Scientist: The target is a bacterial Asp/Glu/Hydantoin racemase: MRYEKRITVLQTSFAKREDTIAYLEEHLPGITVDFITDSSLLPEIRKAGKPTQPVIRRMTLYAMAAEAMGADLILNSCSTVGEVADIYAQLVSVPVVKIDDPMAREAAALGDNIALIATLPTTLGPSRRAIQRYGQEQGRDIKFTEYLDQPAWEALAAGDSKRHNAILIESIRRLDAAGFDAIVMAQVSMRALLPDLREVRTPVLCSFYSGLDRVIDTVKQMCKA

The starting minibinder is: SKSSGFKEDGDYSDEQLRLLRKLKREMEAAGLTPAEFMLKNPDLMEEVEEEIELEHVYHFLSR

Predicted complex (target, then binder):
């Protein structure tokens, strides 16, 4: 079946563009994938410590431009601005999918005691809030334990990728032993660790491809008679 | 011609190269090694990770 729909991806960077195109085209033959990218947004958010009104305004304008250009679906591909997407989704008439939302839904469905792991401090908050919002919509109080793996970060910053990975694997095994309902890897790059985590009993979750699967399912739903 | 999975300049987009060159200039102006620069700027590295794998950033800065 060919899918003659347009997905517009709102990005804060040029990252994973080819991966996104390849994955969506593989599962949706005929799909059109466009990008609107503003790489100035994250520096502005960093300087202010939060999304500012100008950031919200600009992303809203981009979403409206995407809709005006014929987008059938908008993908918000940056978890840092997921809360901004909640605002602009109310102002367009096409579906908005957030890249981390399916991961957040799964984490919340697994239980109320969630571990988050990252090597970079600013990645933890967006993931926690995404899961927390989903839990709150269900009337649940989800507890979070946030683990910032500084030793793993230090290994990567010294050029030792093998040690970085080994430290993270050990940290995830310790979280597994502590008995959380799920372990959320708050950085997509950590997905590469999954082959070395097969013995871990606690579900280990990561975003990105689960978000793309939601886009695929949404487009397929649009194409049902 | 590639060893250890290192990327050549042609393997990056124009936007990625612009970012990497900016980072290298900032690192050199501060008189820092790649490790020192990355460790002192974790929030910047989170932003950069959206565009470029940090392993590749490290190797580019090390040139």
């Amino acid at each position: 079946m060919r899918y003659e729909k347009r997905i517009t991806v709102l990005q804060t960077s040029f990252a994973k563009r080819e991966d996104t195109i390849a994955y969506l085209e593989e599962h949706l033959p005929g799909i059109t994938v466009d990008f609107i990218t503003d790489s100035s947004l994250l520096p502005e958010i960093r300087k202010a410590g939060k999304p500012t009104q100008p950031v919200i305004r600009r992303m809203t304008l981009y979403a409206m431009a995407a809709e005006a250009m014929g987008a059938d679906l908008i993908l918000n591909s940056c978890s840092t601005v997921g809360e901004v997407a909640d605002i602009y989704a109310q102002l367009v008439s096409v579906p908005v999918v957030k890249i981390d939302d399916p991961m957040a839904r799964e984490a919340a469905a697994l239980g109320d005691n969630i571990a988050l792991i990252a090597t970079l401090p600013t990645t933890l908050g967006p993931s926690r809030r995404a899961i927390q919002r989903y839990g709150q919509e269900q009337g649940r109080d989800i507890k979070f334990t946030e683990y910032l793996d500084q030793p793993a970060w230090e290994a990567l910053a010294a050029g030792d990728s093998k040690r970085h990975n080994a430290i993270l694997i050990e940290s995830i095994r310790r979280l597994d032993a502590a008995g959380f309902d799920a372990i959320v890897m708050a950085q997509v790059s950590m997905r590469a660790l999954l082959p070395d985590l097969r013995e871990v009993r606690t579900p280990v979750l990561c975003s990105f491809y689960s978000g793309l699967d939601r886009v695929i399912d949404t487009v397929k739903q649009m194409c049902k008679a | 011609s590639k060893s250890s999975g290192f990327k050549e300049d042609g393997d990056y987009s124009d936007e990625q190269l612009r970012l990497l060159r900016k980072l290298k200039r900032e690192m050199e102006a501060a008189g820092l090694t790649p490790a020192e620069f990355m460790l002192k700027n974790p929030d910047l590295m989170e932003e950069v990770e959206e565009e470029i794998e940090l392993e590749h950033v490290y190797h580019f800065l090390s040139r």

Colleague: All the structures and binding outcomes here are computed, and none is measured.

Scientist: What happens with M45->Y and E49->W, both in the binder's helix 3?

Colleague: The modelled interface deteriorates sharply. In the parent, our running best, M45 rests against target W153, and E49 hydrogen-bonds to target Q187 and S189. The candidate cannot be placed reliably. Crowding by the rings or loss of the carboxylate could be responsible.

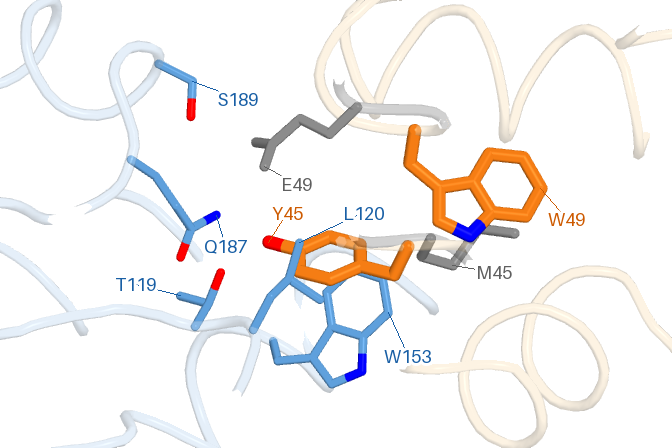
M45->Y and E49->W are overlaid on the parent's pose near target W153, Q187 and S189, with old side chains gray, new ones orange and target residues blue. Each close-up shows one of several predicted models, with close polar atoms joined by dashes; only those that persist from model to model count as bonds in the text.

Scientist: And L39->K, in helix 2?

Colleague: The modelled interface deteriorates. Binder L39 lies against target W153, E154 and A157, whereas the lysine version has no dependable placement. Despite the nearby acid, this patch seems to prefer a nonpolar side chain.

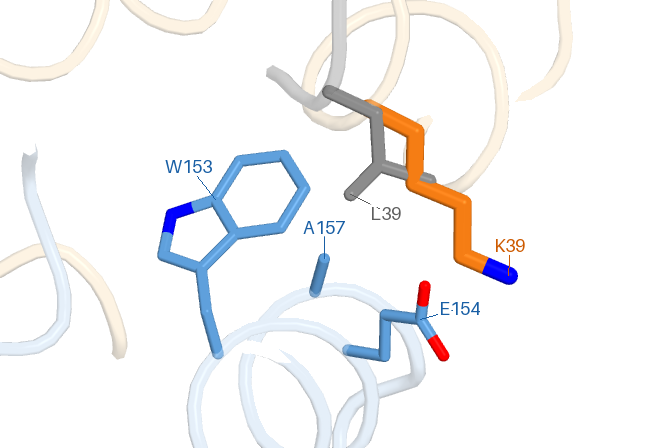
L39->K is shown with target W153, E154 and A157.

Scientist: How about D43->M in helix 3 with Y58->H in helix 4?

Colleague: That pair improves the modelled interface and becomes the parent. Binder Y58 lies along target A157, A158 and G159; histidine stays against A158 and G159 and hydrogen-bonds to the backbone of A157 and G159. Binder D43 grazes target T122, while M43 has no consistent partner, and binder E46 gains a hydrogen bond to the T122 backbone. Histidine's bonds plausibly help, though neither swap is tested alone.

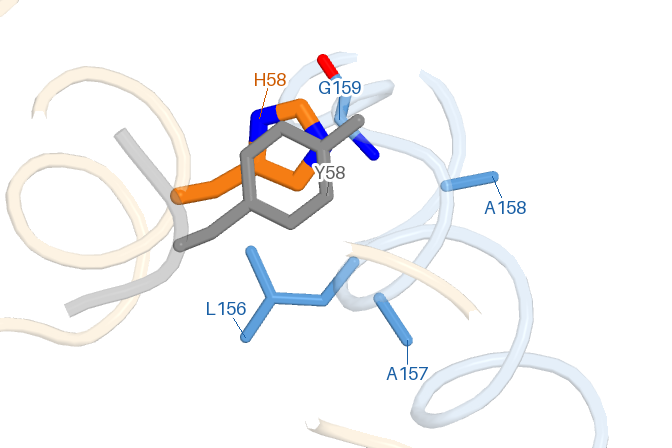
Y58->H is shown with target A157, A158 and G159.

Scientist: What does E46->A do in helix 3?

Colleague: The modelled interface improves greatly, making this the parent. The glutamate touches target L120, T122 and T123 and hydrogen-bonds to T122. Alanine keeps only the L120 contact, while binder E49 settles against target S189. Perhaps stripping water from a charged group here costs more than its hydrogen bonds repay.

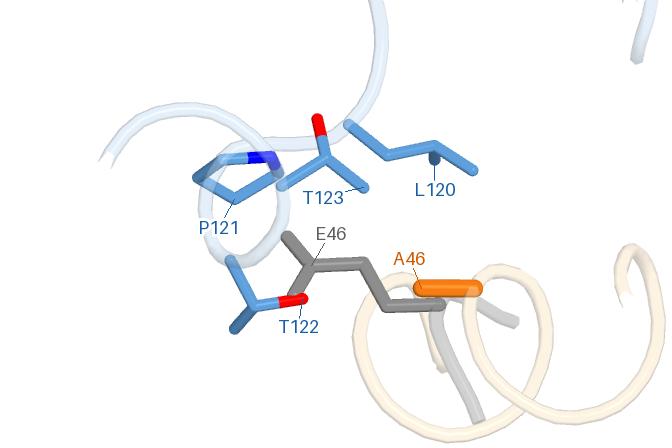
E46->A is shown with target L120, P121, T122 and T123.

Scientist: What about A35->G in helix 2 with P42->I in helix 3?

Colleague: They bring a large deterioration in the modelled interface. In the parent, A35 brushes target A157 and A158, and P42 sits against target P121; the candidate's placement is uncertain. Glycine may loosen its helix, or proline's compact, rigid ring may be needed.

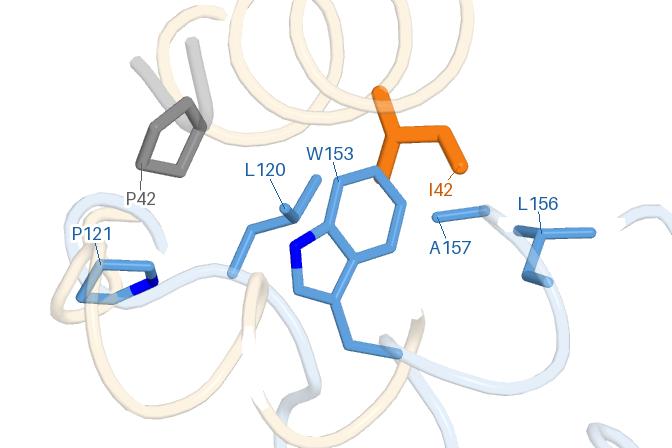
P42->I is overlaid on the parent's pose near target L120, P121 and W153.

Scientist: And P42->T with M43->N, both in helix 3?

Colleague: The modelled interface deteriorates severely. The parent's P42 and M43 now meet target P121 and T122 respectively, but neither replacement holds a contact, and the binder docks differently. Losing proline is again a suspect, though again it is not the only swap.

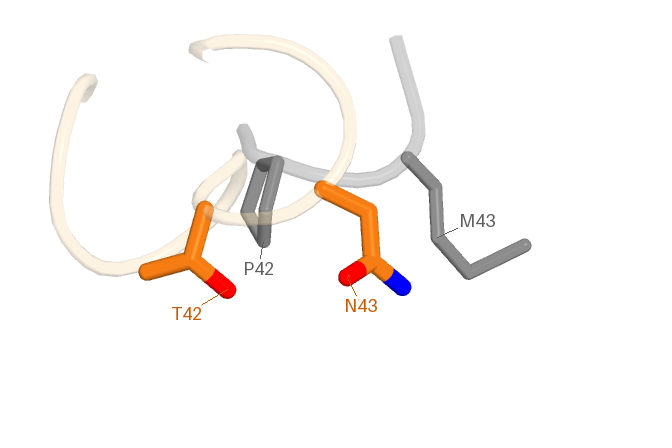
P42->T and M43->N are shown with the parent overlaid on the candidate's pose.

Scientist: What comes of G10->A in a loop with M43->D in helix 3?

Colleague: The modelled interface improves, and both swaps carry forward. Binder position 10 has no lasting target contact either way. The restored aspartate meets target T122 as methionine does, and binder E49 loses its close fit against target S189. These contacts don't explain the gain.

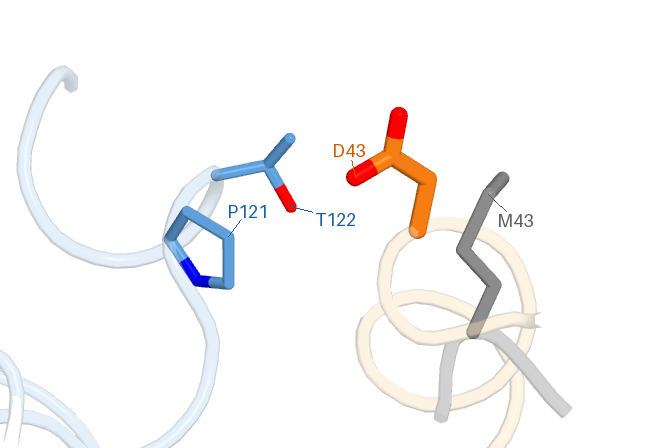
M43->D is shown with target P121 and T122.

Scientist: How does E15->R fare, in helix 1?

Colleague: The modelled interface is essentially unchanged, so the parent stays. Both side chains lean on target F14, which suggests that this contact is indifferent to the sign of the charge.

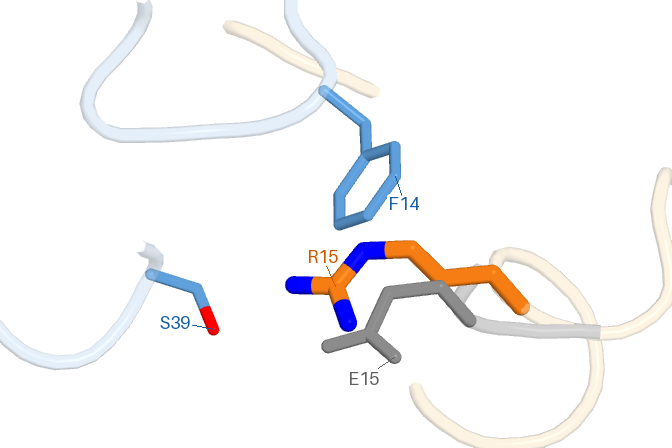
E15->R is shown with target F14 and S39.

Scientist: And E15->S with H58->I, in helices 1 and 4?

Colleague: The modelled interface holds level, and neither is kept. Serine gives up target F14. Isoleucine touches target A157 and G159 without histidine's hydrogen bonds, and binder M38 loses target A157. So the F14 contact looks dispensable, and nonpolar contact at binder position 58 may stand in for those bonds.

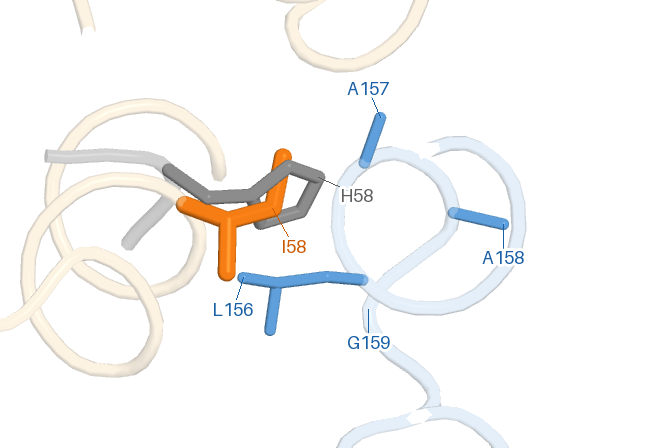
H58->I is shown with target A157, A158 and G159.

Scientist: What about M38->Y in helix 2 with E51->I in helix 3?

Colleague: They leave the modelled interface about as good, and the parent stands. Tyrosine covers target W153 and A157 as methionine does. Binder E51 rests on target S13 and A15, whereas isoleucine only skims A15. Binder H58 gains contact with target A157, while binder L39 and M45 lose target W153 and L120 respectively. Gains and losses may offset each other.

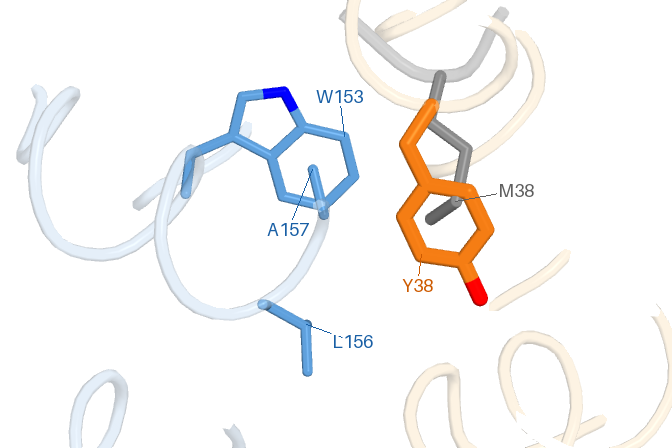
M38->Y is shown with target W153, L156 and A157.

Scientist: What follows from E50->M in helix 3 with H58->M in helix 4?

Colleague: The modelled interface deteriorates steeply. The binder shifts, and its position 50 trades faint contacts with target S13, A15 and K16 for one with I36. Binder M58 holds none of histidine's contacts, and M38 loses target A157. Since isoleucine is tolerated at 58, lost hydrogen bonds alone are an unlikely explanation.

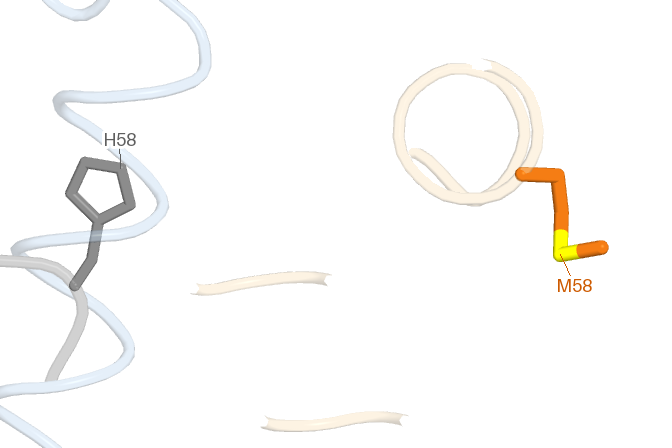
H58->M is shown with the parent overlaid on the candidate's pose.

Scientist: And L39->F in helix 2 with E47->R in helix 3?

Colleague: Together they make the modelled interface deteriorate badly. The binder sits differently, with phenylalanine losing leucine's hold on target W153, E154 and A157. Binder E47's salt bridge to target R46 is gone, and the arginine merely grazes target S40, E44 and R58. Charge repulsion, an oversized ring or both could be the cause.

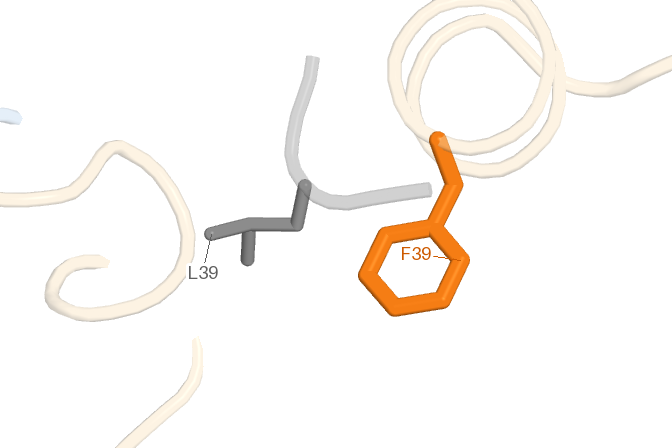
L39->F is shown with the parent overlaid on the candidate's pose.

Scientist: How about A35->S in helix 2 with E51->V in helix 3?

Colleague: The modelled interface comes out much the same, so the parent remains. Serine adds a hydrogen bond to the backbone of target A157, while binder H58 loses its bond to target G159. Valine loses target S13 and only brushes A15. Binder position 51 apparently doesn't need its charge.

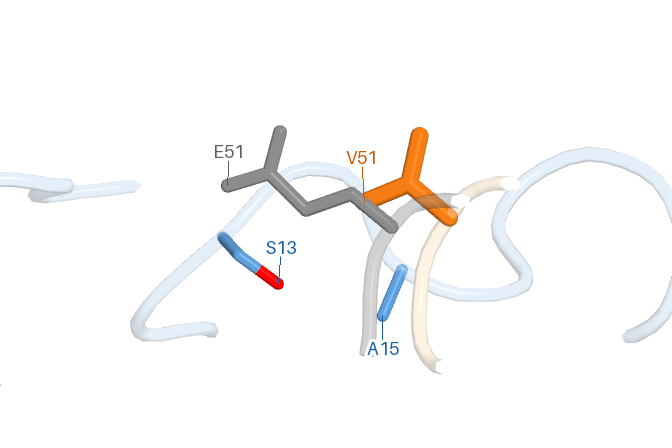
E51->V is shown with target S13 and A15.

Scientist: What do P34->L and L39->K do together in helix 2?

Colleague: There is a large deterioration in the modelled interface. Either residue at binder position 34 just reaches target A157. Lysine keeps A157 but loses target W153 and E154, although binder H58 gains contact with A157. That fits the result for L39->K alone, but the proline swap may contribute.

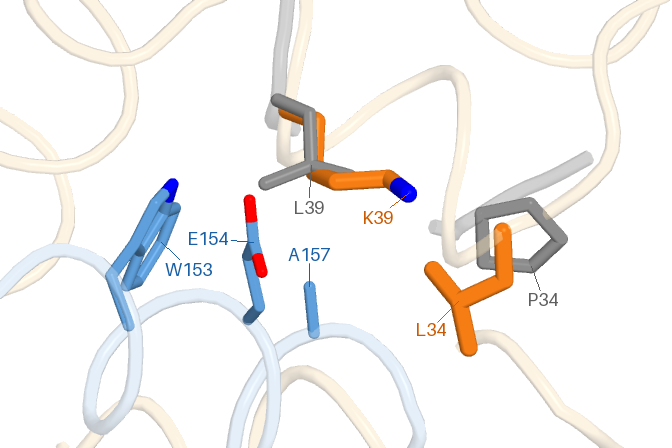
P34->L and L39->K are shown with target W153, E154 and A157.

Scientist: And E49->Q with E51->F, in helix 3?

Colleague: The modelled interface deteriorates greatly. The parent's E49 bonds to target Q187 and S189, and its E51 meets target S13 and A15, but the candidate has no trustworthy placement. Because position 51 tolerates isoleucine and valine, I suspect the loss of E49's carboxylate, a stronger hydrogen-bond acceptor than an amide. Phenylalanine's bulk could also matter.

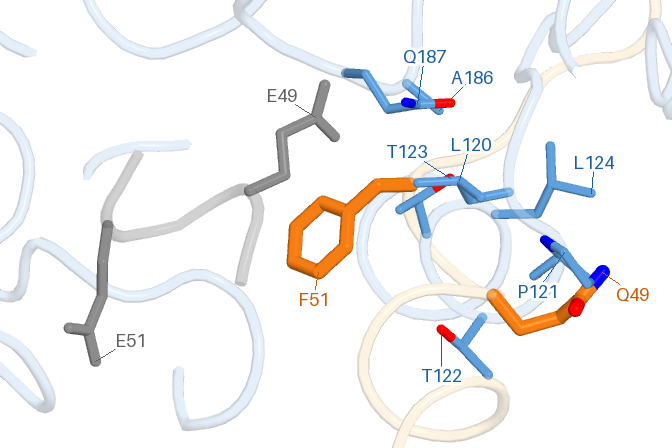
E49->Q and E51->F are overlaid on the parent's pose near target L120, T122, T123 and Q187.

Scientist: What about A35->I in helix 2 with E50->Y in helix 3?

Colleague: The modelled interface deteriorates by a wide margin. The binder docks another way, with isoleucine against target A65 and M69, whereas alanine skims A157 and A158. Tyrosine loses glutamate's light contacts with target S13, A15 and K16. Binder position 35 may lack room for a bulky residue, or E50 may matter more than its contacts suggest.

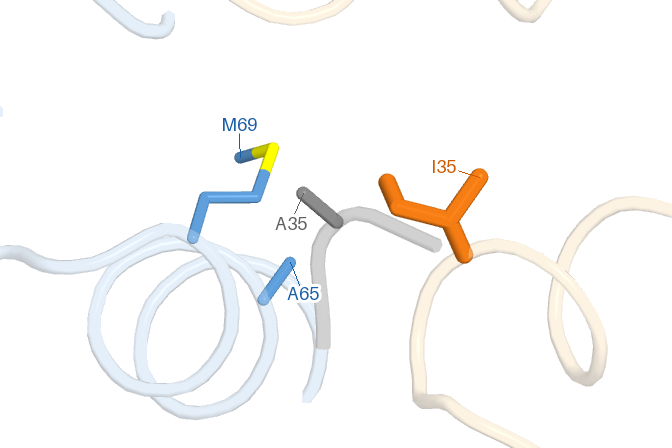
A35->I is shown near target A65 and M69, with the parent overlaid on the candidate's pose.

Scientist: Which design is best overall?

Colleague: The one carrying G10->A, E46->A and Y58->H, with position 43 back at aspartate. Its modelled interface improves greatly on the start and is predicted with confidence: SKSSGFKEDADYSDEQLRLLRKLKREMEAAGLTPAEFMLKNPDLMAEVEEEIELEHVHHFLSR

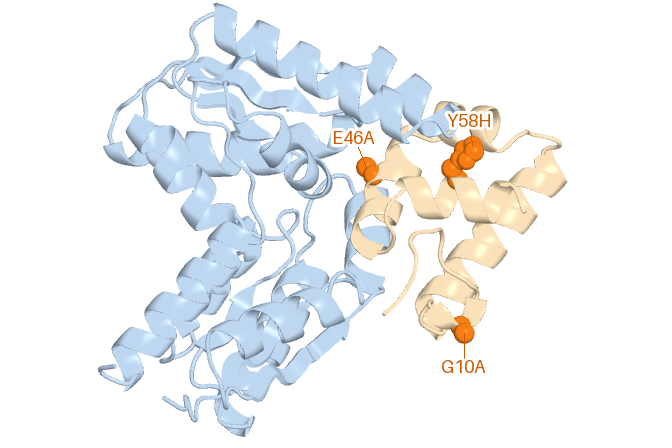
The whole complex shows the target in pale blue and the binder in pale orange, with G10->A, E46->A and Y58->H as orange spheres.

Scientist: So what does this target want from a binder?

Colleague: The predictions favor nonpolar side chains around target W153, supplied by binder M38, L39, M45 and L54, with tyrosine tolerated at 38. They favor a small alanine at 46 beside target L120, the clearest single gain, and histidine or isoleucine at 58 along target A157 to G159. On the evidence of paired swaps, they also favor keeping binder P42 against target P121, an acid at 47 facing target R46, and glutamate at 49 bonding to target Q187 and S189. Binder positions 15 and 51 are more forgiving.

They disfavor lysine at binder position 39 and glutamate at 46. Less certainly, because the swaps come in pairs, they disfavor aromatic rings at 39, 45, 49 and 51, arginine at 47, glycine or isoleucine at 35, methionine at 58, and replacing P34 or E50.